Mutating a minibinder against FapR

The target was the AraC/XylS-type helix-turn-helix domain of the Escherichia coli transcriptional activator FapR: ERIVTLLFSDLTRKWKLSDIAEEMHISEISVRKRLEQECLNFNQLILDVRMNQAAKFIIRSDHQIGMIASLVGYTSVSYFIKTFKEYYGVTPKKFEIG

The starting binder was this 73-residue minibinder: MKFSRALRLRLPFNLSIYEEVIEMMREAGGEYVEEAREAVREFKEEVEANSPGYRRYFIDAIFKLLRLLRRAQ

This is the structural model for those sequences.
Amino acid sequence: ERIVTLLFSDLTRKWKLSDIAEEMHISEISVRKRLEQECLNFNQLILDVRMNQAAKFIIRSDHQIGMIASLVGYTSVSYFIKTFKEYYGVTPKKFEIG
Amino acid sequence: MKFSRALRLRLPFNLSIYEEVIEMMREAGGEYVEEAREAVREFKEEVEANSPGYRRYFIDAIFKLLRLLRRAQ
Repeated sequence: ERIVTLLFSDLTRKWKLSDIAEEMHISEISVRKRLEQECLNFNQLILDVRMNQAAKFIIRSDHQIGMIASLVGYTSVSYFIKTFKEYYGVTPKKFEIG
Repeated sequence: MKFSRALRLRLPFNLSIYEEVIEMMREAGGEYVEEAREAVREFKEEVEANSPGYRRYFIDAIFKLLRLLRRAQ
């Protein structure tokens, strides 16, 4: 099983470790141990998943930036833009234009 | 010399973005796919060299792929 696959299945959900454990039918301790074995931080992993999908939406040019923010789980477009720029080093608009 | 945690965590995600662009090139007829693969190889080489500017290398490579995609479309 893959925690990453689960996170990609619902980008807007406020995932907690207990939610992951429930979906995978294992203990929360087991989830934490799997993350530790791979040197992963849970909140960083959620950020990675969201930013990855946002970038893909942008390169496909299927949606406006405000819609993309909502689709990947952000209620504030300005916070999404700030977060995206911190993550990739360029704004979503710059990423789109190239 | 060891990969940082950030590098190890982000590399599969960054590669999947390149593969998305390459798939779009295939959908457009496959032109420039080999040039795009070369850019991905260059990015991987910079990451393996543990370059401190890997984020800039990622952005530069993705912009190159996007320019190739626009020519293919």

The site was mostly helical. Binder helix 1 ran from the target's C39 and L40, past a patch around F8, L45, V49 and N52, to K56, I59 and R60. Binder helix 3 covered the target's Y88, V90 and F95. All structures and binding effects here were computed, and none was measured.

The first step was S16->Y, and the binder was predicted to end up binding worse. The serine had hydrogen bonded to the target's N52 and K56, whereas tyrosine only grazed them, and binder I17 lost its packing on K56. The ring probably put its hydroxyl too far out to take over those bonds.

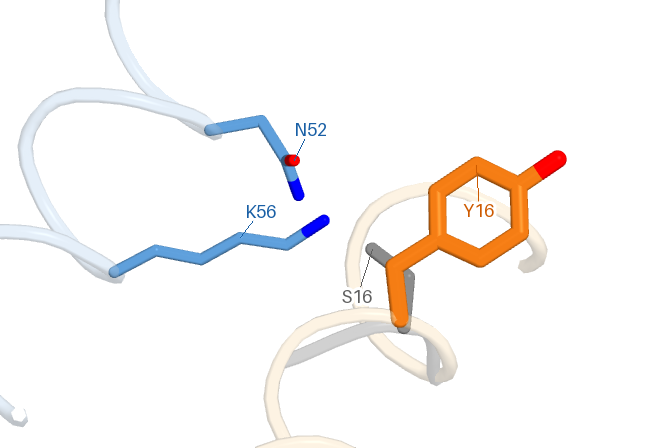
S16->Y beside target N52 and K56, with the old side chain gray, the new one orange and target residues blue. Only one of the repeated predictions is pictured each time, with dashes for its possible hydrogen bonds; the description keeps to bonds found in a majority of the models.

The R5->A variant was predicted to bind about as tightly as the best design so far, still the starting sequence. Arginine had rested against the target's C39 and L40, and alanine kept only C39. The long side chain apparently added little.

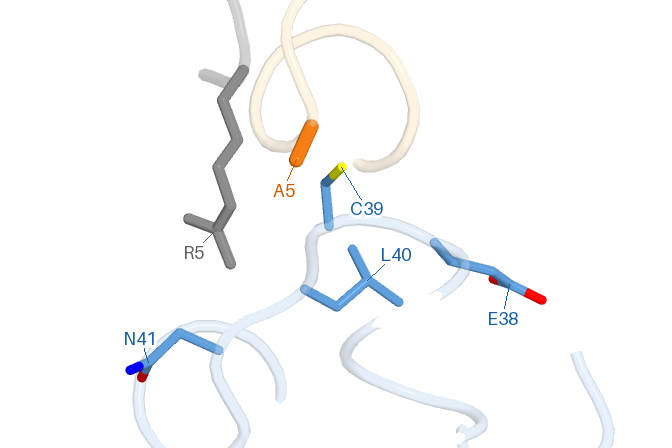
R5->A near target E38, C39, L40 and N41.

The model suggested that S16->P left affinity far lower than before. No reliable pose emerged, so there were no new contacts to compare. Proline lacks the hydroxyl that bonded to the target's N52 and K56, and it may also have distorted helix 1.

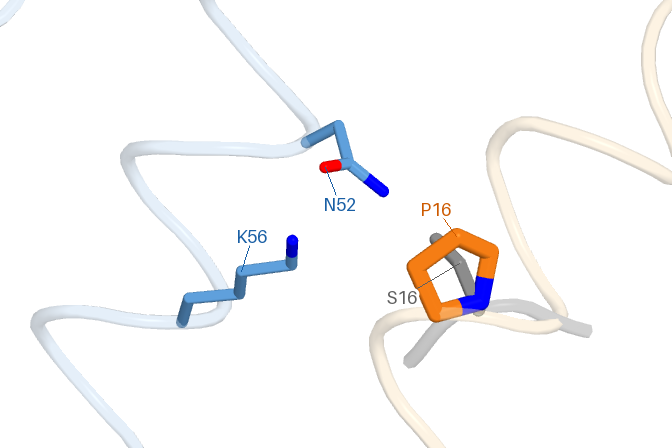
S16->P beside target N52 and K56.

The modeled complex suggested that R5->Q made little difference to binding. Glutamine gave up the target's L40 and just brushed C39. As with alanine, the arginine's charge and reach seemed dispensable.

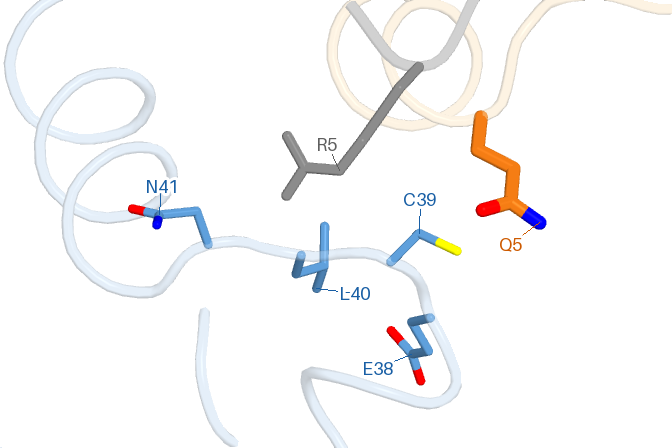
R5->Q near target E38, C39, L40 and N41.

With L9->I and R55->Q together, the binder was expected to bind about as well as before. In helix 1, isoleucine kept the target's L40 but lost D48. In helix 3, glutamine still lay against the target's Y88, and hydrogen bonds to the Y87 and Y88 backbone replaced the arginine's bond to the E86 backbone. The pair was not kept.

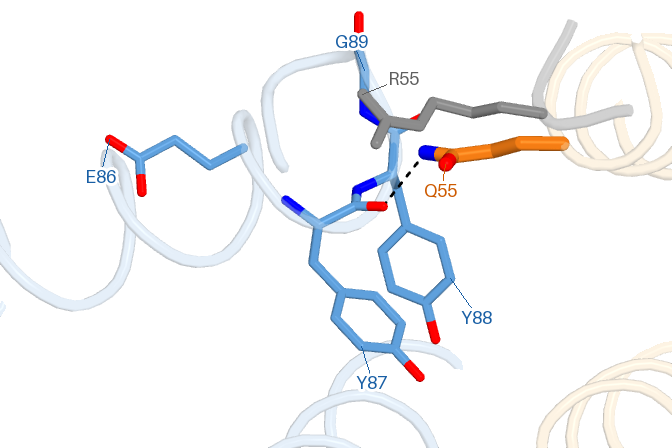
R55->Q near target E86, Y87, Y88 and G89.

The F13->L variant also matched the best design so far in predicted binding. Phenylalanine had spread over the target's V4, F8, L45, D48, V49 and N52. Leucine retained F8, D48 and N52, including the backbone hydrogen bond to N52, while the binder's I59 came off the target's Y88. A smaller hydrophobic side chain seemed to cover enough of this patch, but F13 stayed.

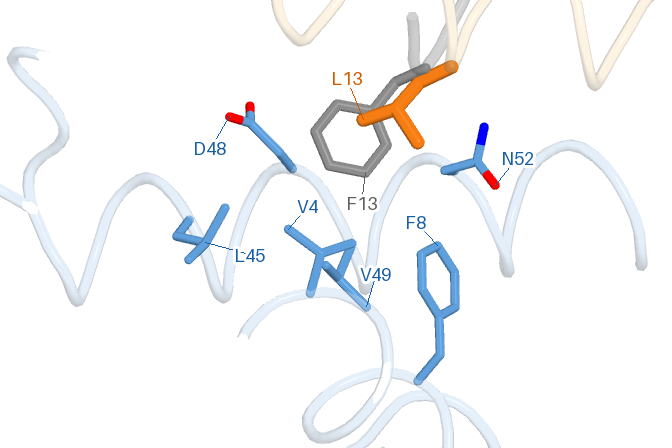
F13->L against target V4, F8, L45, D48, V49 and N52.

For I62->Y, in helix 3, the model suggested higher affinity than before. Isoleucine had touched only the target's F95. Tyrosine kept that contact, reached the target's I59 and hydrogen bonded to the F95 backbone. A ring with a polar tip plausibly suited this greasy surface with backbone exposed beside it. Binder I17, F63 and L66 lost contact with target K56, F95 and I59, respectively, but this became the best design so far.

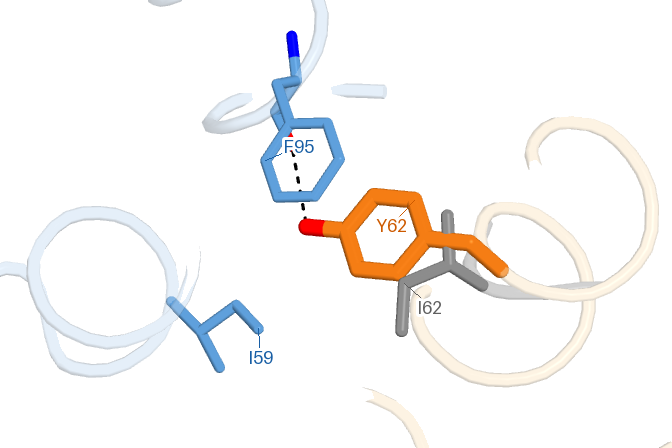
I62->Y against target I59 and F95.

The modeled complex suggested that N50->D with S51->P tightened binding further. Both sat in a binder loop and made no lasting target contact before or after. Elsewhere, binder F58 gained packing on the target's F95, R70 packed against the target's I97 and bonded to its backbone, and R55 lost its bond to the target's E86 backbone. The loop may have stiffened and helped seat helix 3, though neither mutation could be credited alone. Both were carried forward with Y62.

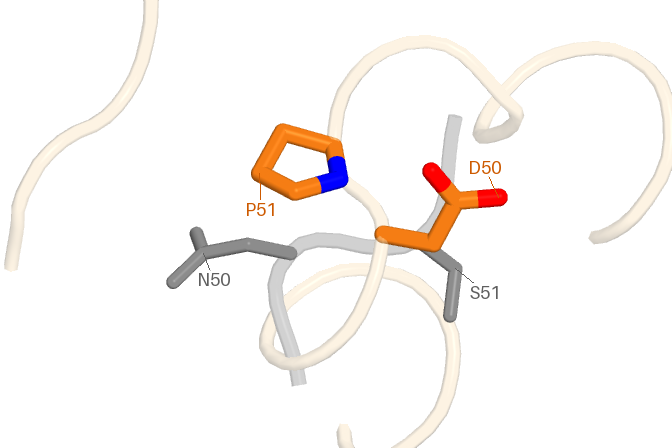
N50->D and S51->P, with no target residue close enough to draw.

As for A6->Q with L65->A, predicted binding ended up far worse, and the complex had no trustworthy pose. Neither original residue, in helix 1 and helix 3 respectively, had steadily touched the target, so contacts did not explain it. One or both mutations might have disturbed the binder's own packing.

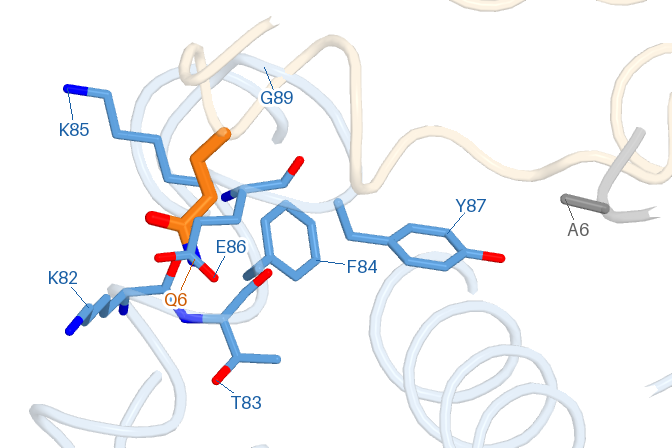
A6->Q, with the variant laid onto the earlier design's pose, near target K82, T83, F84, K85, E86, Y87 and G89.

The M1->S variant was predicted to bind about as tightly as the best design so far. Neither residue at this end of the chain held on to the target. Binder F58 lost the target's F95 at little apparent cost, and M1 stayed.

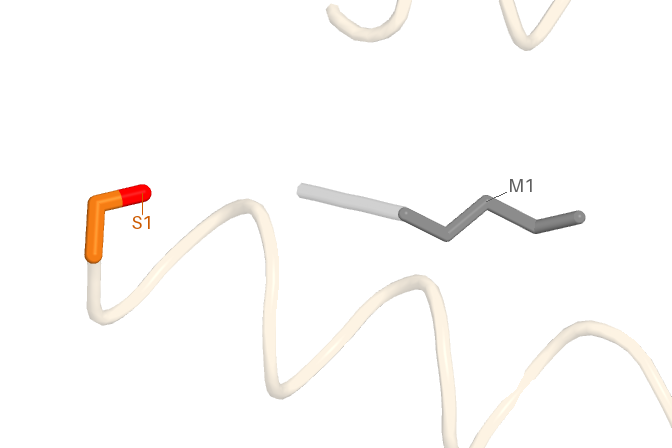
M1->S, with the old binder laid onto the new pose and no target residue close enough to draw.

The model suggested that L9->I with Y62->L lowered affinity. Position 9 still touched the target's L40. Leucine at 62 kept the target's F95 but lost its backbone bond and the target's I59, while binder R70 lost its bond to target E96 and its packing on I97. Since L9->I had appeared in a neutral pair, losing the tyrosine was the likelier cause.

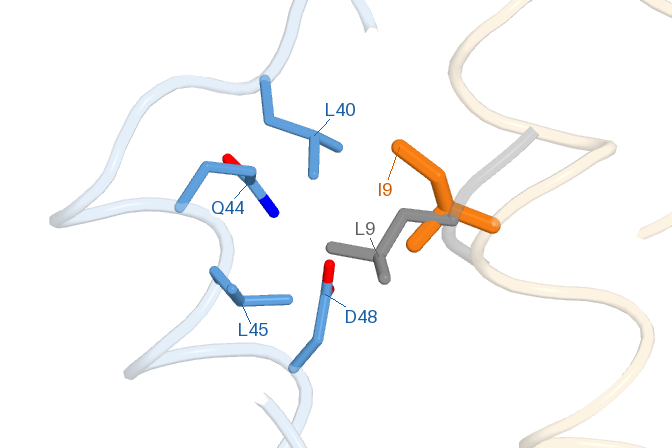
L9->I near target L40, Q44, L45 and D48.

In the modeled complex, R5->Y with E27->F loosened binding. Tyrosine lay against the target's C39 and L40 without the bond that arginine by then made to the C39 backbone. Phenylalanine at 27 lost the salt bridge to the target's R60 and found no steady replacement. Binder R8 gained a salt bridge to target E38, and F13 lost target V49. Given the earlier tolerance at position 5, losing the acid at 27 was the more plausible culprit, though it was not tested alone.

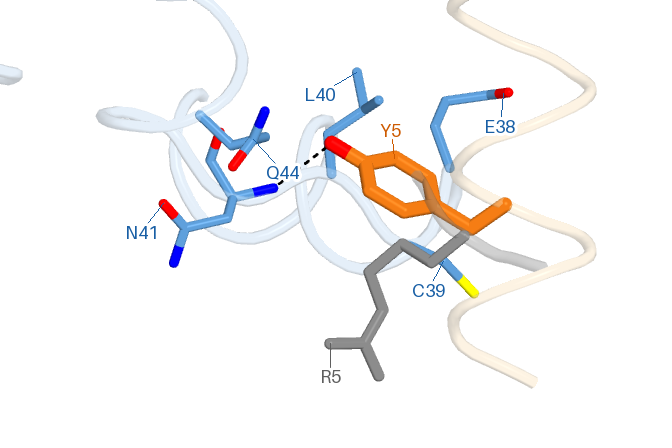
R5->Y near target E38, C39, L40, N41 and Q44.

With Y62->W, the binder was expected to bind far worse. Tryptophan made the same contacts as tyrosine, touching the target's I59 and F95 and bonding to the F95 backbone. The only loss was binder V21 against the target's I59, which hardly explained so large a drop. The bigger ring may have crowded the space between the helices and the target.

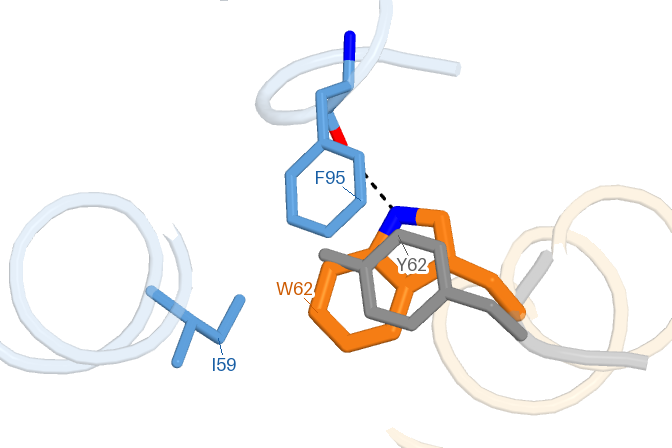
Y62->W against target I59 and F95.

The variant carrying R8->Y and F13->G was predicted to bind less tightly than the best design so far. Binder R8 had only skimmed the target's E38 and C39, and tyrosine made no stable contact. Glycine kept the backbone bond to the target's N52 but lost all of position 13's packing. Binder E20 and F58 also stopped packing on target K56 and F95, respectively. Uncovering the hydrophobic patch probably hurt, as could glycine's poor fit in a helix, but the pair was not separated.

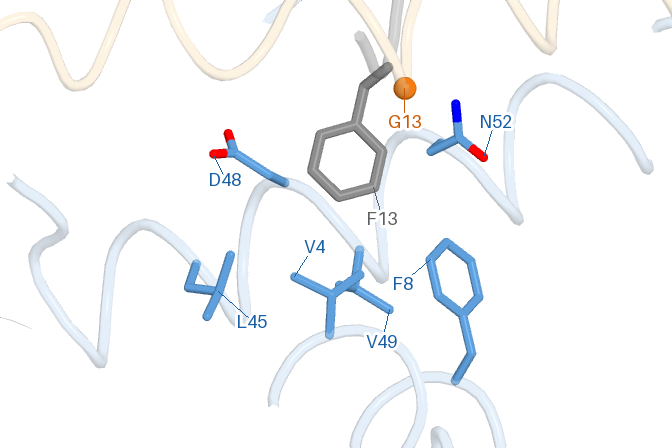
F13->G beside target V4, F8, L45, D48, V49 and N52.

The model suggested that F13->W with E23->V left affinity lower. Tryptophan covered much the same patch as phenylalanine, trading the target's L45 for V4, and binder F58 lost the target's F95. Position 23 only grazed the target's R60 either way. The contacts gave no clear cause, but ring size, lost negative charge near R60 and valine's low helix propensity were all candidates.

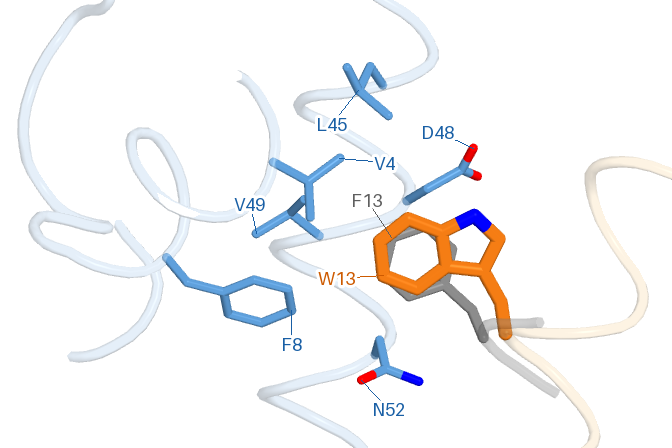
F13->W against target V4, F8, L45, D48, V49 and N52.

The modeling suggested that I17->M with R70->M loosened binding greatly, and it produced no dependable pose. Binder I17 had been nestled against the target's A55 and Y88, while R70 had bonded to the target's E96 and I97 backbone. Methionine differs in shape from isoleucine and lacks arginine's hydrogen bond donors, so either mutation could have been responsible.

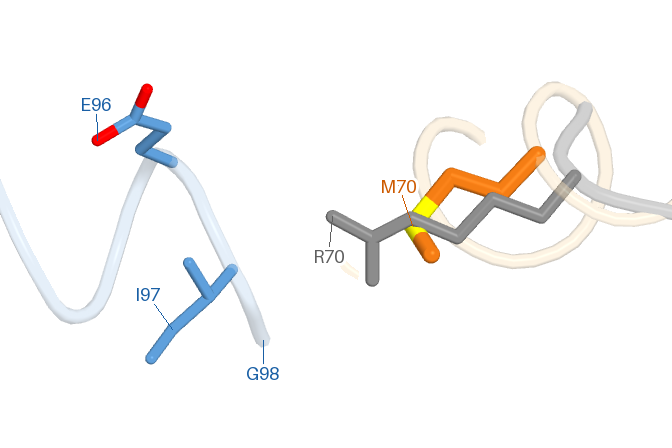
R70->M, with the variant laid onto the earlier design's pose, near target E96, I97 and G98.

As for E23->L with F58->Y, predicted binding ended up worse. Leucine, like glutamate, hardly reached the target's R60. Tyrosine at 58 kept the target's Y88 but lost F95. Binder L9 gained target C39 and R55 regained its bond to the target's E86 backbone, while E20 stopped packing on target K56. The added hydroxyl may have suited the aromatic surface poorly, but this was also another weaker pair that removed E23.

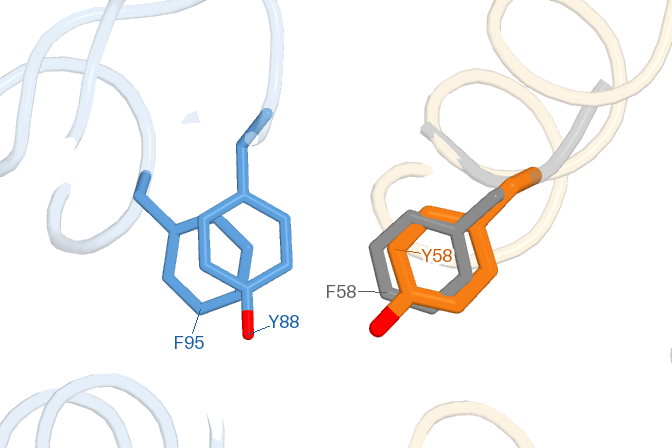
F58->Y against target Y88 and F95.

The best design overall carried N50->D, S51->P and I62->Y. It was predicted to bind far better than the start, with a confidently modeled interface: MKFSRALRLRLPFNLSIYEEVIEMMREAGGEYVEEAREAVREFKEEVEADPPGYRRYFIDAYFKLLRLLRRAQ

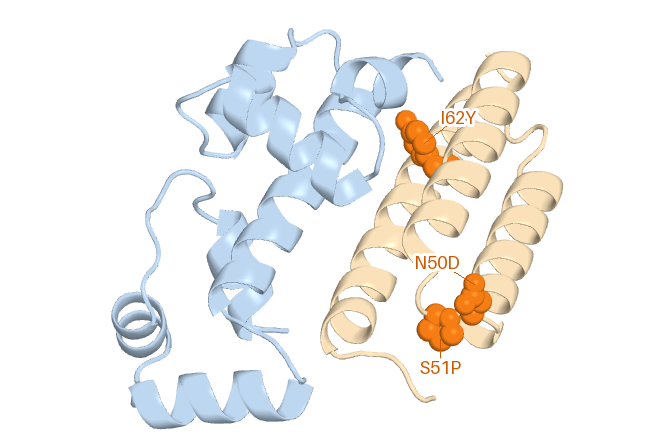
The whole final complex, with the target pale blue, the binder pale orange and the side chains that differ from the start as orange spheres.

Overall, the predictions favored a hydrophobic center with well-placed polar contacts around it. On the binder, that meant tyrosine at 62, spanning the target's I59 and F95 and bonding to its backbone, where tryptophan fared far worse. Position 13 accepted phenylalanine or leucine over the target's F8 patch. Binder I17, V21, M24, F58, I59 and F63 supplied further nonpolar packing, although none was tested alone.

Among the binder's polar positions, the predictions favored small, hydrogen-bonding serine at 16, facing the target's N52 and K56, over tyrosine or proline. The best model also paired binder E20 and E27 with target R60, R10 with target D48 and Y87, and R70 with the target's E96 and I97 backbone. Pairs that removed E23, E27 or R70, or put glycine or tryptophan at 13, all lost predicted affinity and looked best avoided. Positions 1 and 5 tolerated the single mutations tried. Residues away from the target still counted, since the D50 and P51 loop improved predicted binding and A6->Q with L65->A sharply reduced it.